# Mutations in a minibinder against a bacterial MoaD/ThiS family protein

The binder covered a largely hydrophobic surface of a bacterial MoaD/ThiS family protein. Leucines, prolines and a valine from the target's helices, loops and C-terminal tail formed this patch, with arginines along its rim.

Target sequence: MGGLRAGDRRAVSVTVAFPALFAERIGGVEAVELELEGETVGAALRALTDRHGELAPLVWRPEHELNPVMAVFLNGRQLRPEELTTPTRSGDQIQILSALEGG

Starting binder, 94 residues: SKSIEEYVKLLKKELKDGKIDPKKVKKLFKELFDVAAKSPDFKKDVKFLKKVYPEVFDPDGEASPSDFESLLLNFITLLDYKNAKKAAKKAKKQ

In silico complex, binder last:
């Protein structure tokens, strides 16, 4: 009786915040809002780098691996690379930080 | 010897070519990182980047074109960030 029905789709709105390190790459943009269809954190990051192709080599290593220089947070909790499969929800705040920036 | 900026320029040129020479690119990265390691500004970052890009820095490493591109862009992004901070400090002083 309850739960999702076949063919049910909903847009998920997430915010992705960039590290200050990226400012020169993206003209000072600090965050973007993405509309997704029931996607994971990893898929949100891919959508981001599809829109901002100049960021792809910073975020990803070859073959869809998160670059080890990157740290990804979901609502203040750091995700391990294997946790990028975590589903997103509307209002989620994703933050990307760089270990280079943290010194 | 060449400056950090001269090495970055050479690497950009090599990676723009349709045919990347991996041996030449690895040599350029080694030389760039040797120069950068002498600077207190870069020493820690260089050590970290070498650790996460063994495909580039190991003699037998098998770096793909995207490995080279990823490493170069991370280094340039760091360089640009450091330069922007220096310029901001100088502008405040005036």
């Amino acid at each position: 009786m309850g739960g999702l029905r076949a063919g049910d789709r909903r847009a998920v709105s997430v915010t992705v915040a960039f590290p200050a390190l990226f400012a020169e790459r993206i003209g000072g943009v600090e965050a973007v809002e993405l509309e997704l269809e029931g996607e994971t954190v990893g898929a949100a990051l891919r959508a981001l780098t599809d829109r901002h192709g100049e960021l792809a080599p910073l975020v990803w290593r070859p073959e869809h691996e998160l670059n080890p220089v990157m740290a990804v947070f979901l609502n203040g909790r750091q995700l391990r690379p294997e946790e990028l499969t975590t589903p997103t929800r509307s209002g989620d705040q994703i933050q990307i930080l760089s270990a280079l920036e943290g010194g | 010897s060449k400056s950090i900026e001269e090495y970055v320029k050479l690497l950009k040129k090599e990676l723009k070519d349709g045919k990347i020479d991996p041996k030449k690119v690895k040599k350029l990265f080694k030389e760039l990182f040797d120069v950068a390691a002498k600077s207190p500004d870069f020493k820690k970052d260089v050590k970290f980047l070498k650790k996460v890009y063994p495909e580039v820095f190991d003699p037998d490493g098998e770096a793909s074109p995207s490995d080279f591109e990823s490493l170069l862009l991370n280094f340039i992004t760091l360089l640009d960030y450091k330069n922007a901070k220096k310029a901001a400090k100088k502008a405040k002083k005036q």

All structures and effects on binding described here were computed, and none was measured.

In the starting model, binder helix 3 lay against target P68, V69 and L100, while helix 4 ran across target L21, R25, P57 and L58. Mutations always refer to the binder.

## V52I

V52I, in helix 3, was predicted to weaken binding relative to the starting design. Valine had rested against target P68 and made a backbone hydrogen bond to target R61. With isoleucine the binder could not be placed reliably, suggesting little room for even one more carbon.

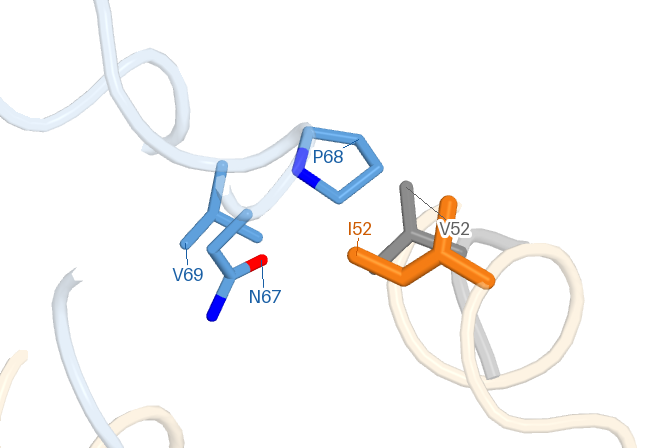
V52I beside target N67, P68 and V69, with the old side chain in gray, the new one in orange and target residues in blue. The close-ups each come from a single predicted structure, whose polar contacts are dashed; only those that persist from model to model count as bonds in the text.

## L78M

With L78M in helix 4, computed binding stayed about level. Leucine had only grazed target L21 and L100, whereas the more flexible methionine settled against L100. Contacts elsewhere were both gained and lost, perhaps cancelling out, and the mutation was not kept.

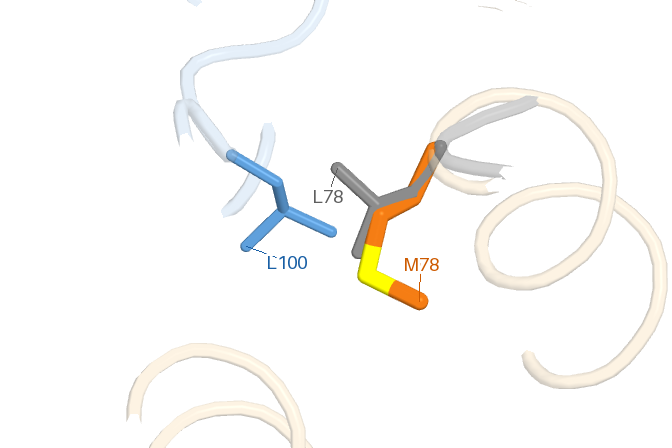
L78M near target L100, with the old binder laid onto the new pose.

## F48H/S64Q

The double mutant F48H/S64Q underperformed the starting design by a wide margin in silico. F48 in helix 3 had covered target V69, A99 and L100, while loop residue S64 hardly reached target P62. No dependable binding arrangement emerged. A polar ring on a hydrophobic patch was a plausible cause, but the two effects could not be separated.

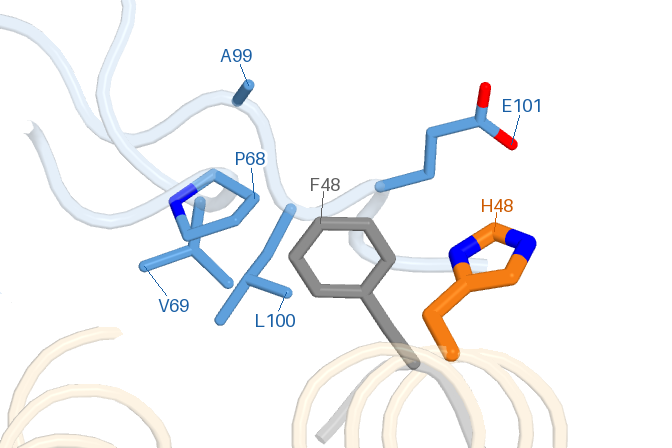
F48H with target P68, V69, A99, L100 and E101.

## Y81K

Y81K, in helix 4, was predicted to strengthen binding and became the best design so far. Tyrosine had leaned on target A20 and L21. Lysine instead hydrogen-bonded to the backbone of target S98 and L100, a role suited to an amino group on a long, flexible chain. The binder also shifted: D45 gained a hydrogen bond to the backbone of target G102, F48 met target P68, and V52 met target V69. A better hold on the tail probably contributed to the gain.

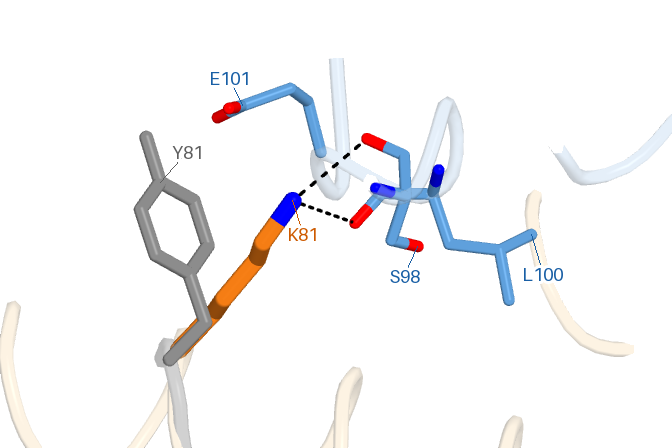
Y81K with target S98, L100 and E101, the old binder superimposed on the new pose.

## V52E

Computed binding went down sharply when V52E was added to the Y81K design. Valine had been sitting against target P68 and V69, and the mutant had no convincing docked position. A carboxylate would probably be costly to bury against these nonpolar residues, even with target R61 nearby.

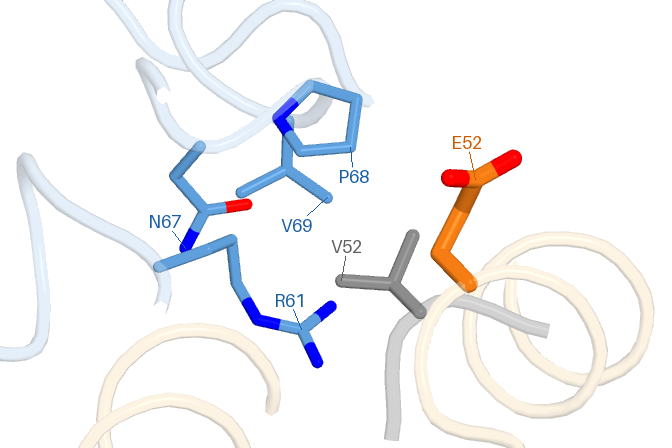
V52E among target R61, N67, P68 and V69.

## F48M

F48M was predicted to impair binding. The helix 3 phenylalanine had spanned target P68, V69 and L100. Methionine kept V69 and reached target A99 but gave up the other two, suggesting that hydrophobicity alone could not replace the broad ring.

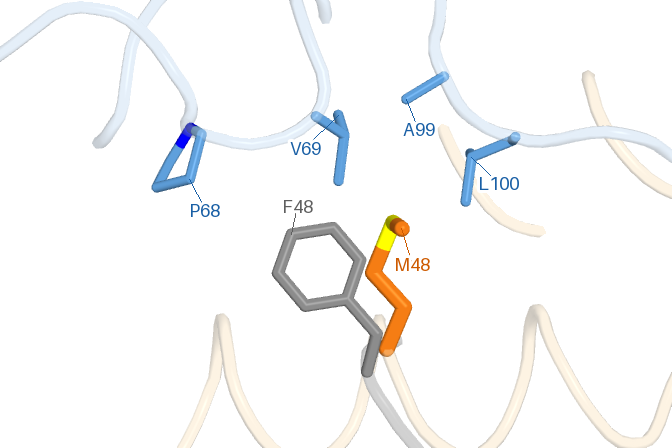
F48M against target P68, V69, A99 and L100.

## K44E

The charge reversal K44E in helix 3 left computed binding essentially unchanged and was not carried forward. Neither lysine nor glutamate held a persistent contact with the target, consistent with the charge mattering little in this design.

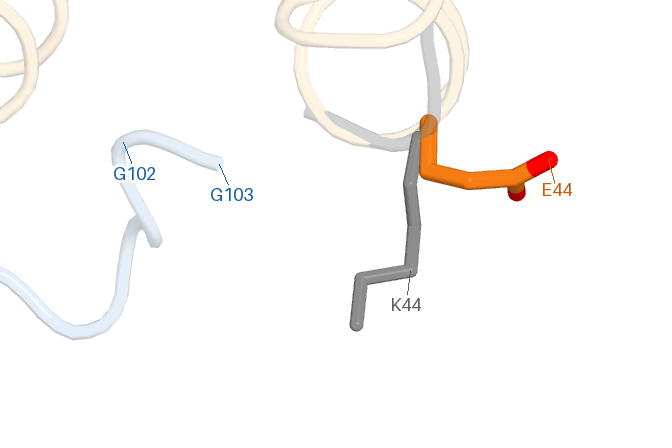
K44E with target G102 and G103.

## K81V

K81V underperformed the best design so far in silico. Valine touched target E101, but its short hydrocarbon side chain could not reproduce lysine's hydrogen bonds to the backbone of target S98 and L100. Binder D45 also came away from target L100.

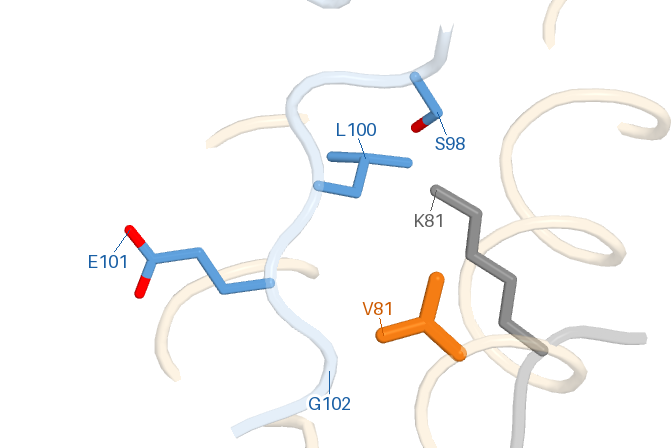
K81V beside target S98, L100, E101 and G102.

## F48H

Made alone on the Y81K design, F48H was predicted to destabilize the complex. The smaller, more polar histidine only skimmed target P68, V69 and L100, where phenylalanine had made firm contact. An aromatic ring as such was apparently not enough for this patch.

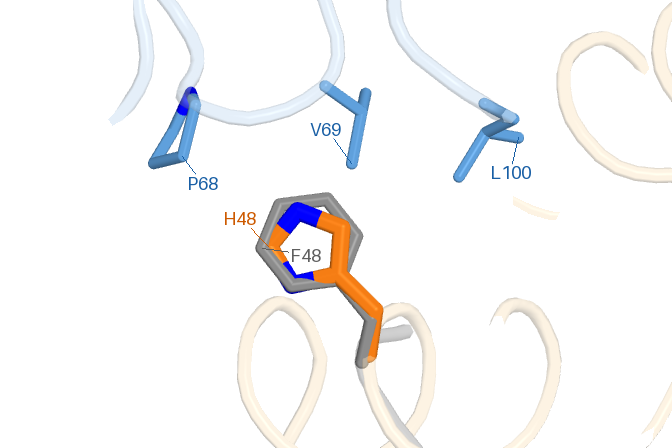
F48H facing target P68, V69 and L100.

## D80Y

D80Y, in helix 4, made no appreciable difference to computed binding and was set aside. Aspartate had been at the fringe of target L21, and tyrosine found no lasting partner despite its size. Elsewhere, binder L73 gained contact with target F22, while binder E69 lost its packing against target R25.

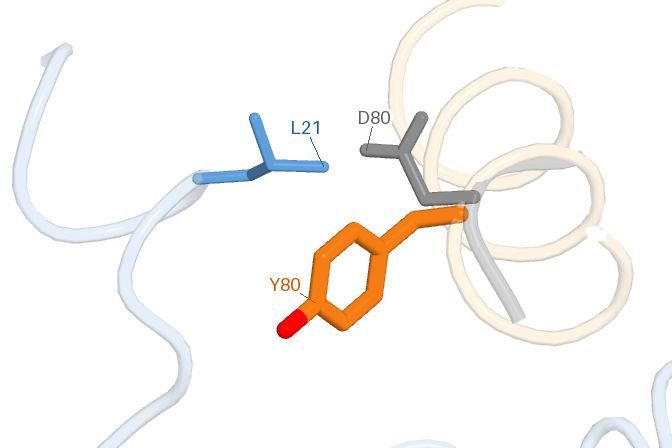
D80Y near target L21.

## D45K

Computed binding went down with D45K in helix 3. Aspartate had contacted target L100 and hydrogen-bonded to the backbone of target G102. Lysine stayed against L100 but bonded to that residue's backbone instead, and other contacts fell away, including binder F48 with target P68. A hydrogen-bond acceptor seemed to suit this position better than a donor.

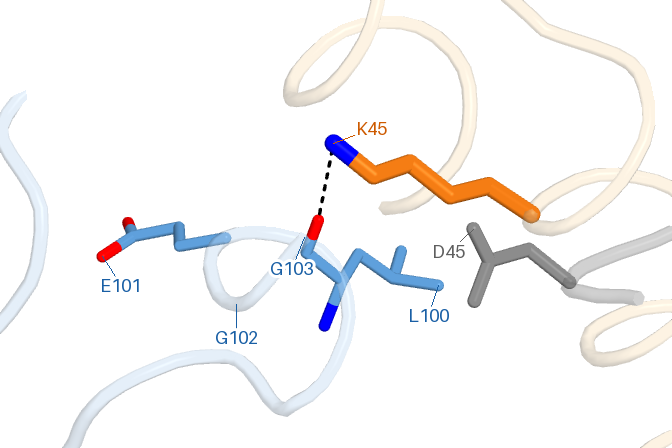
D45K alongside target L100, E101, G102 and G103.

## V52L

V52L was predicted to weaken binding greatly. Valine's fit against target P68 and V69 gave way to a complex of uncertain geometry. Since leucine is also nonpolar, its extra length and different branching were the likely problem, in line with the isoleucine result.

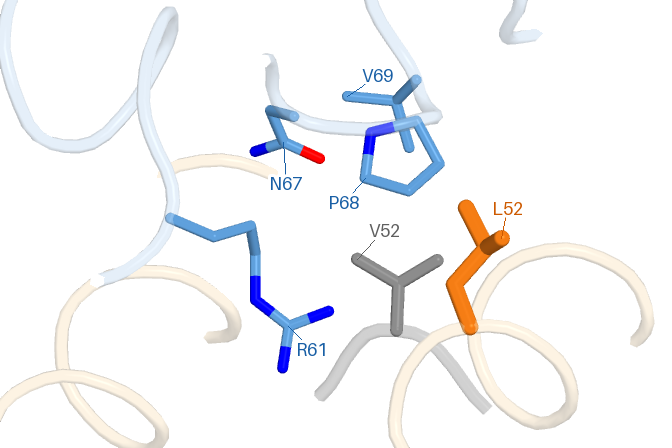
V52L with target R61, N67, P68 and V69.

## K81E

K81E, a charge reversal in helix 4, was predicted to impair binding. Glutamate scarcely reached target S98 and L100 and could not donate the hydrogen bonds that lysine had made there. Binder D45 and K85 also lost their bonds to the tail backbone. Repulsion from target E101 may have added to the cost.

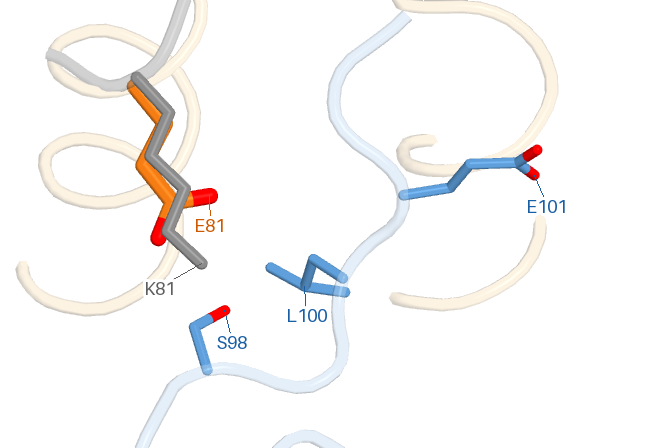
K81E near target S98, L100 and E101.

## Y53I

Y53I, in the loop after helix 3, sent computed binding steeply down. Tyrosine had lain against target R61, and the mutant could not be docked with any certainty. A flat aromatic ring can support an arginine side chain in a way that the branched isoleucine probably could not.

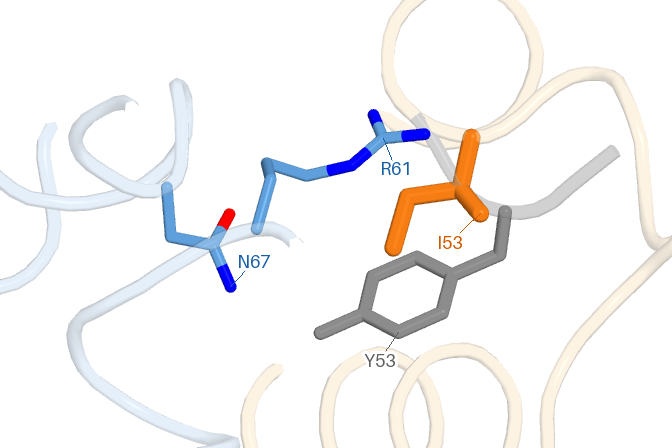
Y53I beside target R61 and N67.

## V52Y/K82M

Together, V52Y/K82M were predicted to destabilize the complex severely. V52 had nestled against target P68 and V69, whereas K82 in helix 4 had only brushed target G102. The mutant's placement was unresolved. Crowding by tyrosine would fit the other results at position 52, although K82M could also have contributed.

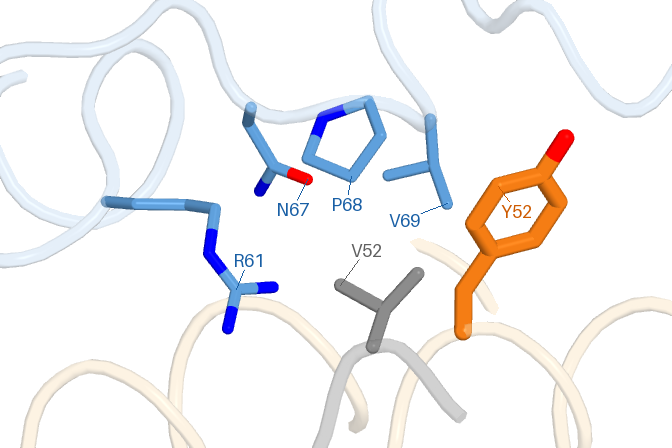
V52Y among target R61, N67, P68 and V69.

## S66D/S70A

S66D/S70A, both in helix 4, outperformed the Y81K design in silico, and the pair was carried forward. Aspartate at 66 touched target P57, as serine had. Alanine at 70 gave up a hydrogen bond to the P57 backbone and made only glancing contact with target P57 and L58. These contacts did not explain the gain, and neither mutation was tested alone.

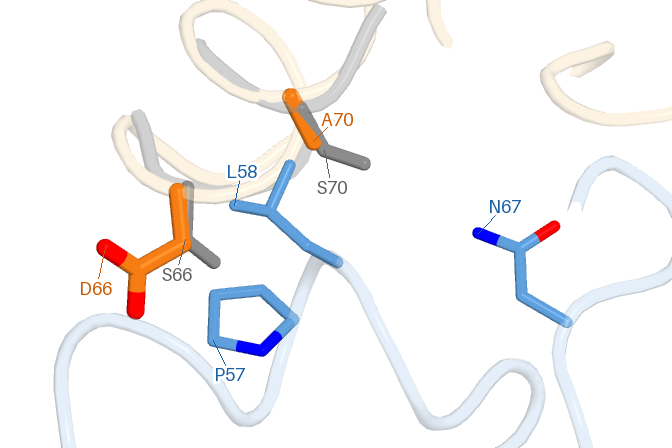
S66D and S70A with target P57, L58 and N67.

## K82Y

Computed binding went up with K82Y in helix 4, making this mutant the best design so far. Lysine had hardly met target G102, but tyrosine lay against it, while binder L78 lost its contact there. Glycine leaves its backbone exposed, which may have offered the ring a flat surface.

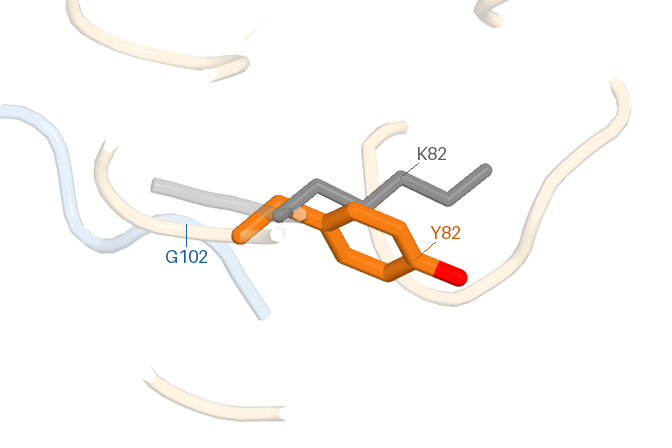
K82Y next to target G102.

## T77M

T77M, also in helix 4, was predicted to stabilize the complex further and was kept. Threonine had made only marginal contact with target L21 and S98. Methionine reached target P19, L21, F22 and S98, so its longer nonpolar chain appeared to fill a mostly hydrophobic hollow. The gain came even though binder Y82 lost contact with target G102.

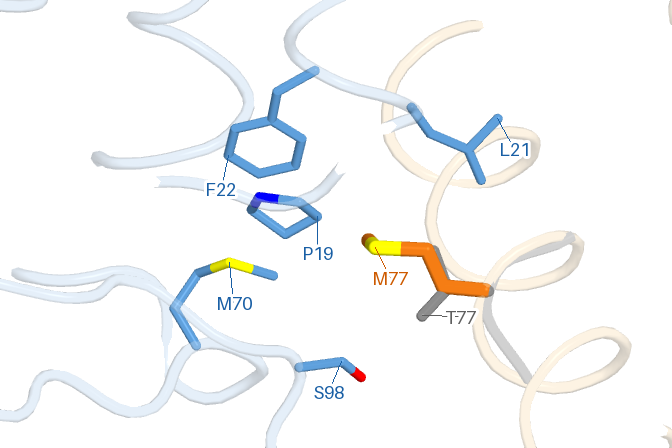
T77M with target P19, L21, F22, M70 and S98.

## D45I

D45I, in helix 3, greatly underperformed the best design so far in silico. Aspartate had lain against target L100 and E101 and hydrogen-bonded to the backbone of E101 and G102. Isoleucine, whose side chain cannot form such bonds, kept no stable contact. Binder D41 also lost its backbone bond to target G103, and binder F48 and L49 parted from target L100. The aspartate therefore seemed to hold the tail in place for its neighbours.

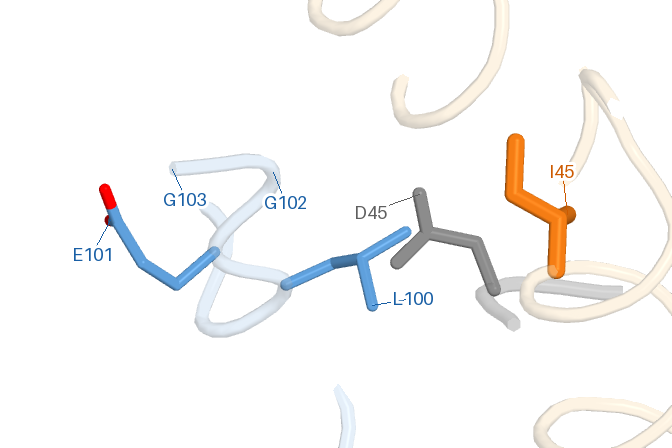
D45I alongside target L100, E101, G102 and G103.

## S66D/S70A/T77M/Y81K/K82Y

The best design overall carried S66D/S70A/T77M/Y81K/K82Y. It was predicted to bind far better than the starting design, with a confidently modelled interface.

Final sequence: SKSIEEYVKLLKKELKDGKIDPKKVKKLFKELFDVAAKSPDFKKDVKFLKKVYPEVFDPDGEASPDDFEALLLNFIMLLDKYNAKKAAKKAKKQ

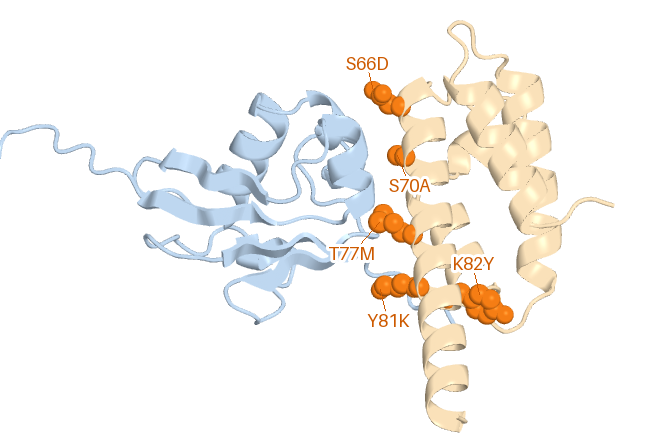
The whole final complex, with the target in pale blue, the binder in pale orange and side chains that differ from the start as orange spheres.

The predictions favored a binder that combined close nonpolar packing with hydrogen bonds to the backbone of the target's tail. The packing called for phenylalanine at 48 across target P68, V69 and L100, a compact valine at 52, and a long hydrophobic residue such as methionine at 77 against target P19, L21 and F22. The tail was best held by an acceptor, aspartate, at 45 and a long donor, lysine, at 81, supported by binder D41 and K85.

At the rim, the favored design kept tyrosine at 53 against target R61, with salt bridges from binder E55 and D67 to R61 and from binder E69 to target R25. Tyrosine at 82 and the S66D/S70A pair were also favored, for less certain reasons, while the mutations tried at 44, 78 and 80 mattered little. The predictions argued against larger or charged residues at 52, methionine or histidine at 48, isoleucine at 53, and replacements at 45 or 81 that gave up their particular hydrogen bonds to the tail.